Side-chain swaps in a minibinder against methylmalonyl-CoA epimerase

A protein surface that mixes acidic side chains, nonpolar groups and exposed backbone makes competing demands on a binder. Covering nonpolar atoms is generally favorable, but polar groups that lose their water need new partners. The site considered here, on methylmalonyl-CoA epimerase from Rhodobacterales, spreads all of these across helices, loops and strands, and a 74-residue minibinder faces it with two helices.

Target sequence: MTWFRPLAALIALFWAAPLVAAQEAPDLLSRWVEEPRAAYPVGEAELEDFEFRARPIVVFADGPGDPQFERQVAFLAERIDELTARDVIVLIDTDPDARSPIRRALRPRGFAVILIGKDGRIAQRKPAPFTGRELIHAIDKLPLRQQEIRDANRPFDRPGAQAMPFSRTE

Starting binder sequence: HHHSDDEDEERRARERVQYISVIRGNLDSAAEFQAQLAQEPPGSRRARKLERKIDQRLKAAEKLIRKLEAVEAE

All structures and outcomes here reflect how a prediction model sees the interface, and none is a laboratory measurement. Each design makes one swap in the parent, meaning the best design so far, and is compared with it. A swap is carried forward only where stated.

The first design, Val22Met in the binder's first helix, is far less likely to bind, by the model. Valine lies against target Phe69 and Val73, whereas the methionine variant cannot be placed on the target with confidence. A longer side chain may fit this nonpolar patch poorly, although there are no reliable new contacts to confirm it.

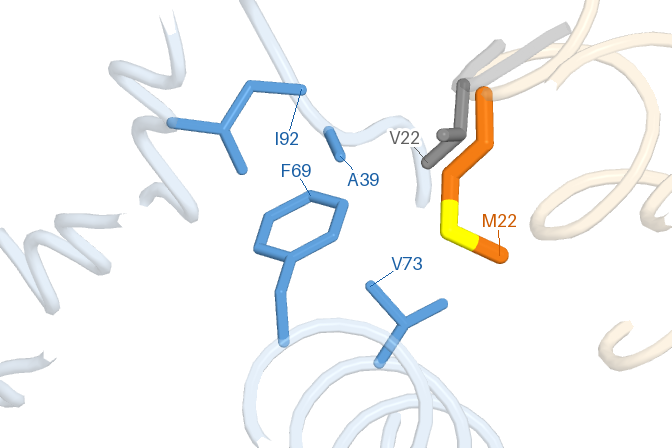
Val22Met is laid onto the parent's pose near target Ala39, Phe69, Val73 and Ile92, with the old side chain gray, the new one orange and target residues blue. Dashes in these pictures mark polar contacts in a single prediction; the description keeps to bonds found in a majority of the models.

Val17Asn, in the same helix, makes predicted binding much less likely. Valine rests against Glu35, Arg37 and Ala38 in a target loop, while asparagine finds no lasting partner. The binder shifts, and its Gln18 picks up target Ile80 but loses contact with Ala39 and a hydrogen bond to the Arg37 backbone. A polar amide is probably a poor substitute for valine in seating the helix on this loop.

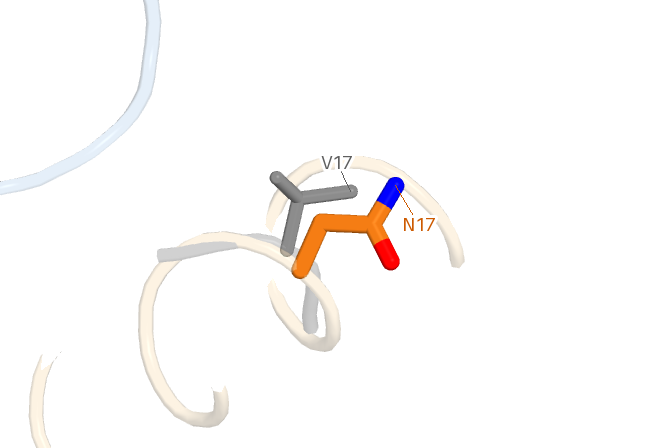
Val17Asn is shown with the parent laid onto the new pose and no target residue near enough to draw.

With Val22Leu, the model judges binding far less likely. The parent's valine contacts with target Phe69 and Val73 give way to an uncertain pose. Leucine, like methionine, is nonpolar and comfortable in a helix, so the shared outcome suggests that size or shape is the constraint here.

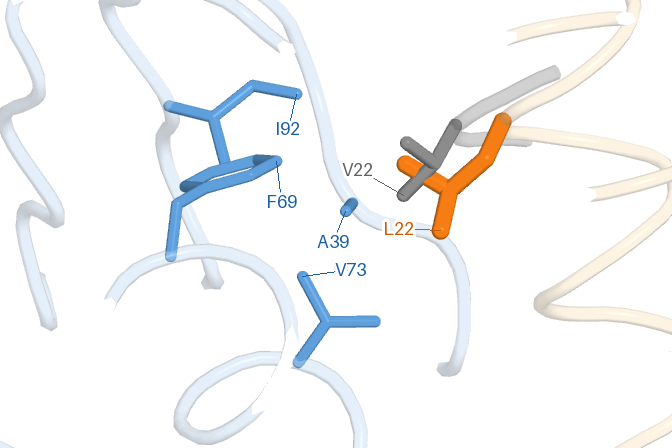
Val22Leu is overlaid on the parent's pose beside target Ala39, Phe69, Val73 and Ile92.

Lys53His, in the binder's second helix, sharply lowers the modelled likelihood of binding. Lysine forms salt bridges with target Asp95 and Asp97, an acidic loop pair for which the shorter, mostly neutral histidine is a less natural partner. The variant has no dependable pose, however, so the contacts cannot show whether losing lysine or introducing histidine is responsible.

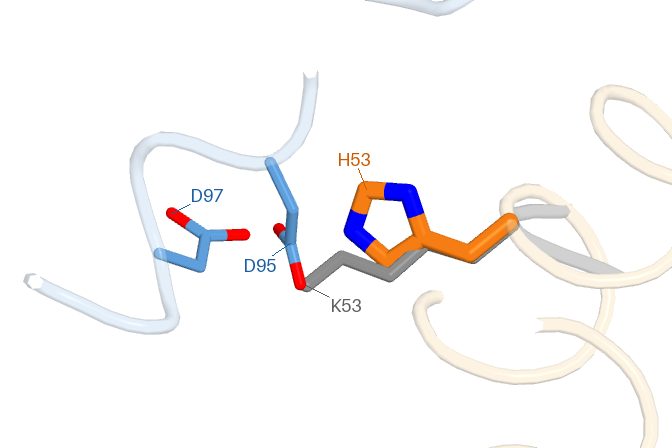
Lys53His is overlaid on the parent's pose beside target Asp95 and Asp97.

Gln18Met, in the first helix, is more likely to bind, by the model. Glutamine hydrogen bonds to the backbone of target Arg37 and Ala77 and touches Ala39, Leu76 and Ala77. Methionine gives up the hydrogen bonds, keeps the other contacts and reaches target Val73, Ile80 and Val90 as well. Its flexible, nonpolar chain appears to suit these hydrophobic surroundings better than an amide does. A close approach between the positive charges of binder Arg14 and target Arg37 also disappears. This design becomes the parent.

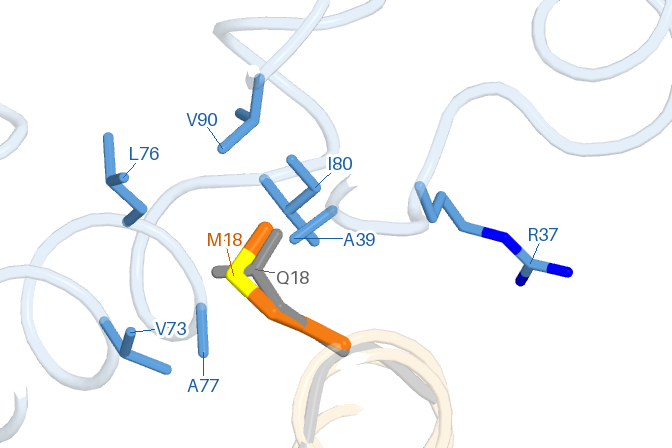
Gln18Met is shown among target Arg37, Ala39, Val73, Leu76, Ala77, Ile80 and Val90, with the earlier binder laid onto the new pose.

Glu15Ala leaves the predicted chance of binding about the same. In the first helix, glutamate lies against target Ala77 and Glu78, and alanine keeps only Ala77. Either the glutamate contributes little, or the lost contact is offset by removing a negative charge from beside an acidic target residue.

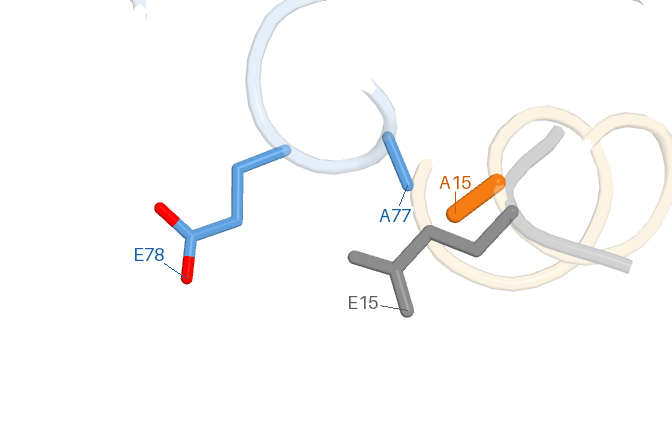
Glu15Ala is shown with target Ala77 and Glu78.

The Lys63Arg design is about as likely to bind as the parent, by the model. Arginine preserves the salt bridge from the second helix to target Glu70, though it does not nestle against that residue as lysine does. Either positive group seems adequate for this carboxylate.

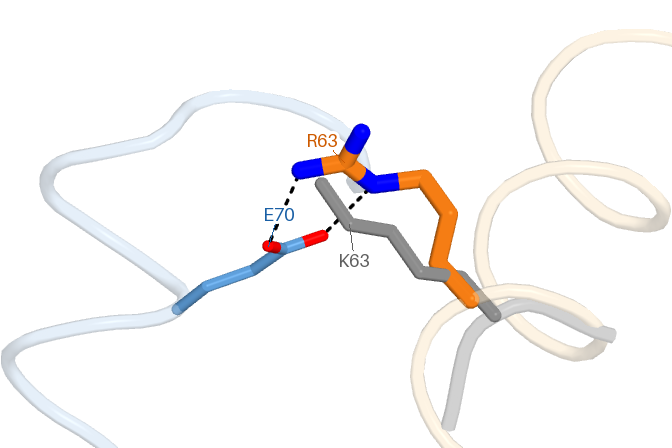
Lys63Arg is shown opposite target Glu70.

Ala30Met, further along the first helix, makes no clear difference to the prediction. Neither alanine nor methionine holds a consistent contact with the target, so the added nonpolar bulk presumably has little to cover.

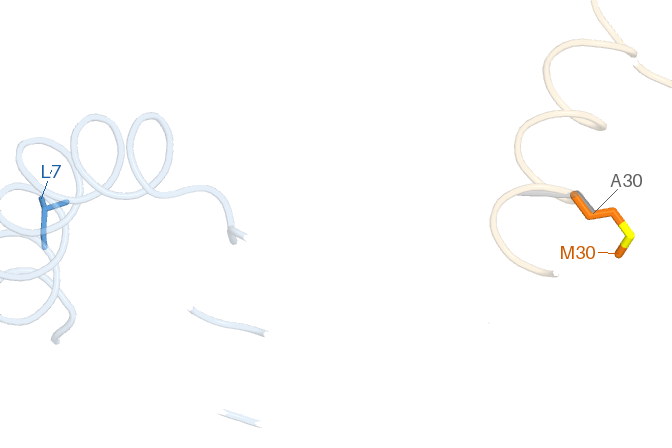
Ala30Met is shown with target Leu7.

After Ala60Gly in the second helix, the computed likelihood of binding is essentially unchanged. Alanine's methyl group sits against target Pro64, which glycine only grazes, while binder Val22 gains a contact with target Ile92. The methyl contact may be minor, or the gain elsewhere may compensate for it.

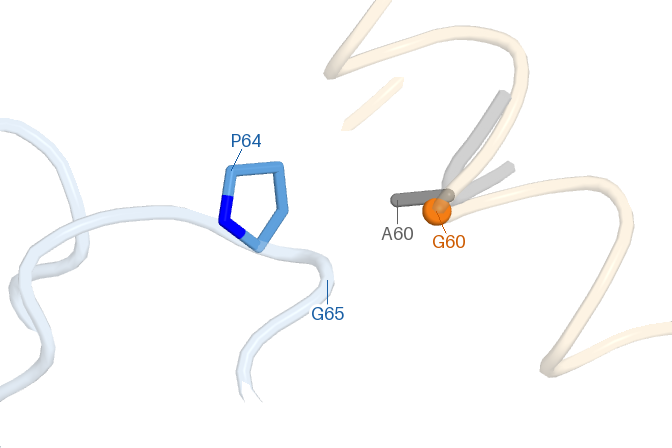
Ala60Gly is shown beside target Pro64 and Gly65.

Arg14Lys, in the first helix, comes out level with the parent in the model. Both side chains lie against target Asp81 and form a salt bridge with it. Arginine's broader guanidinium group apparently offers no advantage over an amine in this setting.

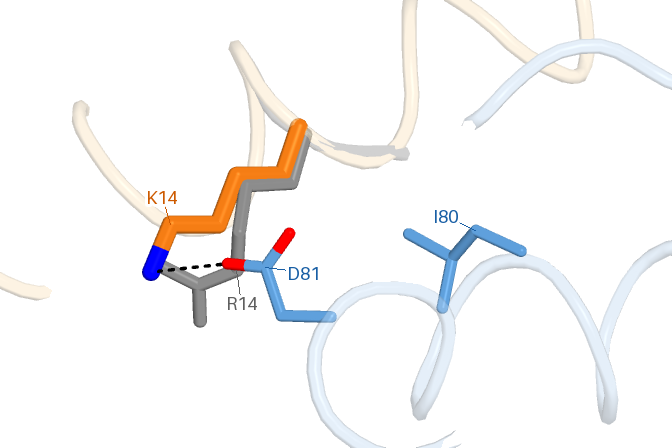
Arg14Lys is shown near target Ile80 and Asp81, with the parent laid onto the new pose.

Glu7Asp, early in the first helix, is predicted to be neither more nor less likely to bind. The swap shortens an acidic side chain that has no regular target partner before or after. Binder Met18 loses its contact with target Ala39, without evident cost.

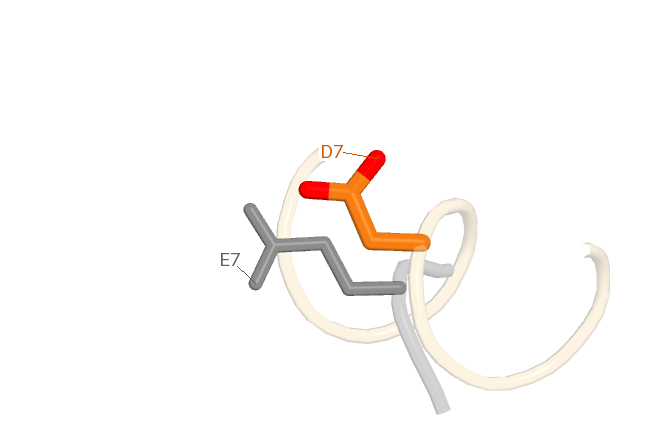
Glu7Asp is shown with no target residue close enough to draw.

For Lys49Ile, the modelled prospect of binding stays about where it is. Lysine reaches from the second helix to form a salt bridge with target Asp97, and isoleucine makes no sustained contact. That bridge seems dispensable, perhaps because binder Lys53 still pairs with the same aspartate.

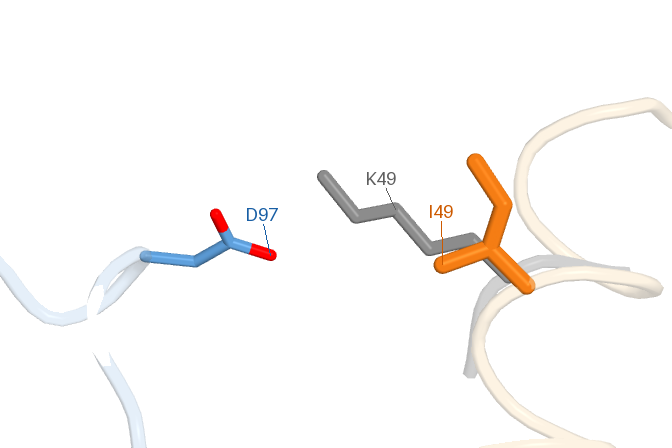
Lys49Ile is shown with target Asp97.

Tyr19Phe, in the first helix, is about equally likely to bind, by the model. Tyrosine touches target Val73 and Ala77. Phenylalanine keeps both and adds Ala74, while binder Met18 loses touch with target Ala39. The ring appears sufficient for this nonpolar face of the target helix, with little role for the hydroxyl.

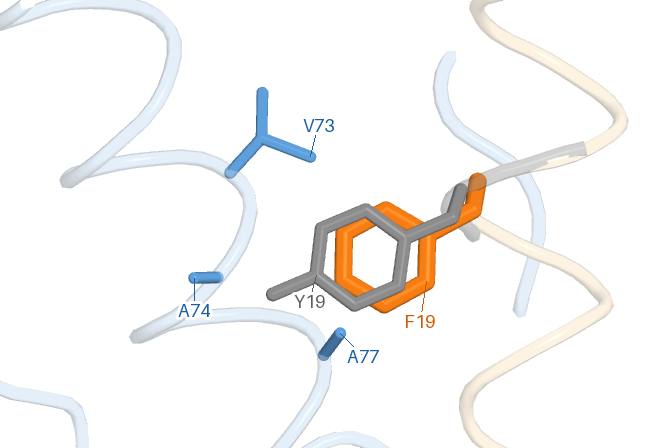
Tyr19Phe is shown against target Val73, Ala74 and Ala77.

With Glu15Phe, the model finds binding more likely. The ring retains glutamate's contacts with target Ala77 and Glu78 and extends to Ala74. Nearby, binder Arg11 now lies against target Glu78 and forms a salt bridge with it, and binder Arg14 hydrogen bonds to that residue's backbone. Binder Met18 loses target Val90, and binder Tyr19 loses target Ala77. Since alanine also removes the charge at position 15 but brings no gain, the benefit probably comes from the ring covering more of the target helix, from the accompanying polar contacts, or from both. This design, carrying Met18 and Phe15, becomes the parent.

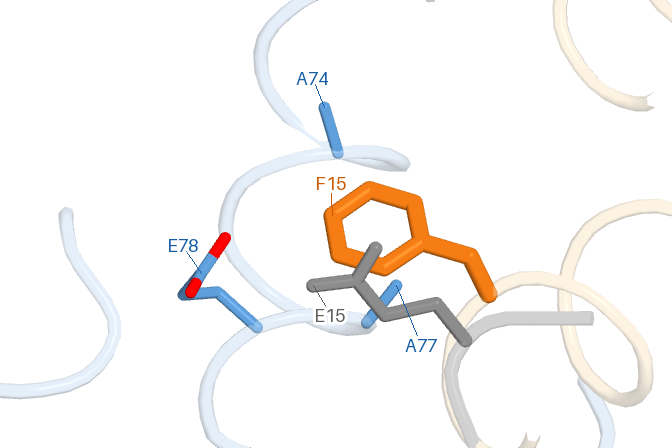
Glu15Phe is shown against target Ala74, Ala77 and Glu78.

Lys53Asn leaves predicted binding about as likely as before. The salt bridges to target Asp95 and Asp97 disappear, and asparagine establishes no steady replacement. These bridges therefore seem unnecessary in this parent, and lost charge alone is a doubtful explanation for the large drop with histidine. That swap belongs to an earlier parent, and the contacts do not resolve whether the side chain or the background makes the difference.

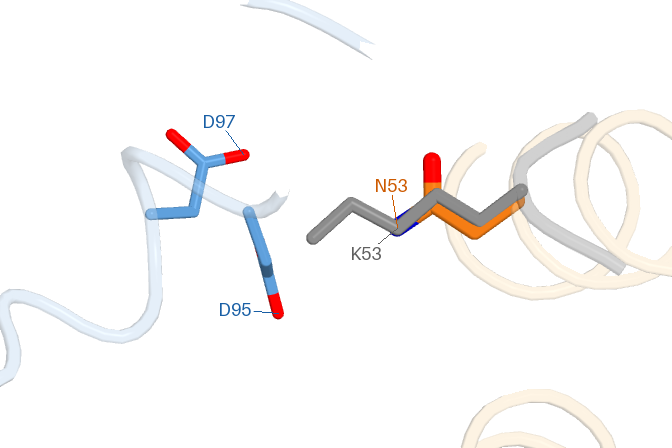
Lys53Asn is shown with target Asp95 and Asp97.

The model rates Lys49Arg on a par with the parent. Arginine maintains the salt bridge to target Asp97, while binder Arg11 fits less closely against target Glu78. With isoleucine also tolerated, position 49 appears to have little influence whether or not it carries a charge.

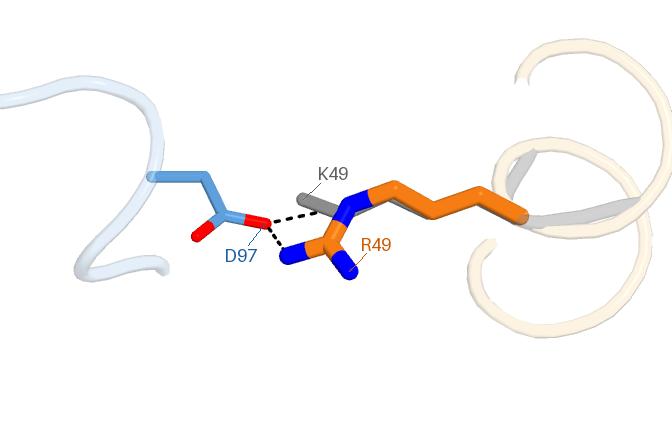
Lys49Arg is shown near target Asp97, with the parent laid onto the new pose.

Arg14Met has little effect on the computed chance of binding. Methionine keeps arginine's contacts with target Ile80 and Asp81 but loses the hydrogen bond to the Glu78 backbone. Binder Arg11 also releases target Glu78, salt bridge included. Meanwhile, binder Glu10 gains a salt bridge with target Arg37 and comes close to the like charge of target Asp81. These changes may roughly cancel, and a long uncharged side chain seems enough at position 14.

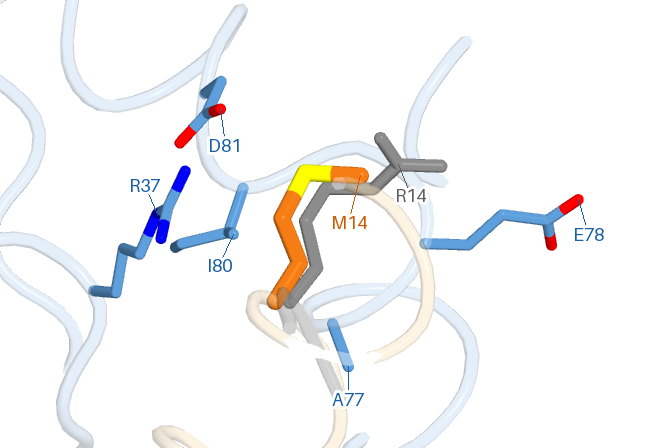
Arg14Met is shown among target Arg37, Ala77, Glu78, Ile80 and Asp81.

Ser21Val, in the first helix, is less likely to bind, by the model. Serine touches target Ala38 and hydrogen bonds to the backbone of Ala39. Valine keeps the Ala38 contact but has no hydroxyl for the bond, and the neighboring binder Val22 loses contact with target Val73. The loop backbone probably favors a small polar partner, and the extra bulk may also disturb the adjacent packing.

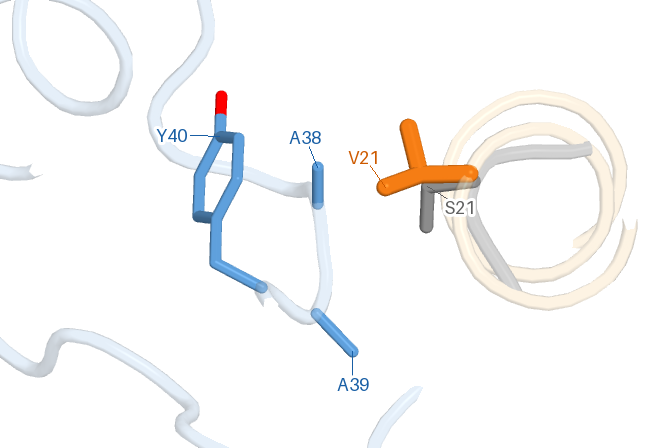
Ser21Val is shown beside target Ala38, Ala39 and Tyr40, with the parent laid onto the new pose.

The best design overall combines Gln18Met and Glu15Phe. By the model, it is far more likely to bind than the starting design, and its interface is predicted with confidence.

Final binder sequence: HHHSDDEDEERRARFRVMYISVIRGNLDSAAEFQAQLAQEPPGSRRARKLERKIDQRLKAAEKLIRKLEAVEAE

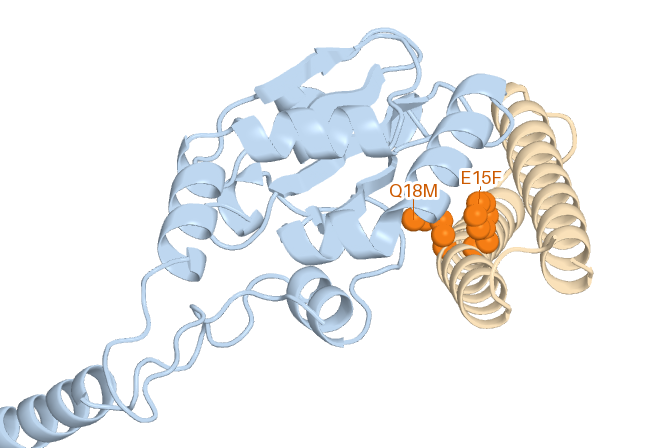
The whole final complex is shown with the target pale blue, the binder pale orange and the side chains from Glu15Phe and Gln18Met as orange spheres.

The predictions favor an interface carried mainly by binder positions 15, 17, 18, 21 and 22 on the first helix. Position 18 does well with a flexible hydrophobic chain such as methionine, reaching target Val73, Leu76 and Ile80, and position 15 with an aromatic ring over target Ala74, Ala77 and Glu78. Compact residues are preferred at the others: valine at 17 against the target loop around Arg37, serine at 21 to hydrogen bond with the target Ala39 backbone, and valine at 22 against target Phe69, Val73 and Ile92.

Around this core, binder Arg11, Lys49, Lys53, Lys63 and Lys67 pair with target carboxylates, and binder Arg57 hydrogen bonds to target Thr94, though positions 11, 57 and 67 are untested. The charge at 14, 49 or 53 can be removed individually with little predicted effect, given a suitable replacement. What the predictions argue against is a longer side chain at 22, a polar amide at 17, valine in place of the hydrogen-bonding serine at 21, and, for reasons that remain unclear, histidine at 53.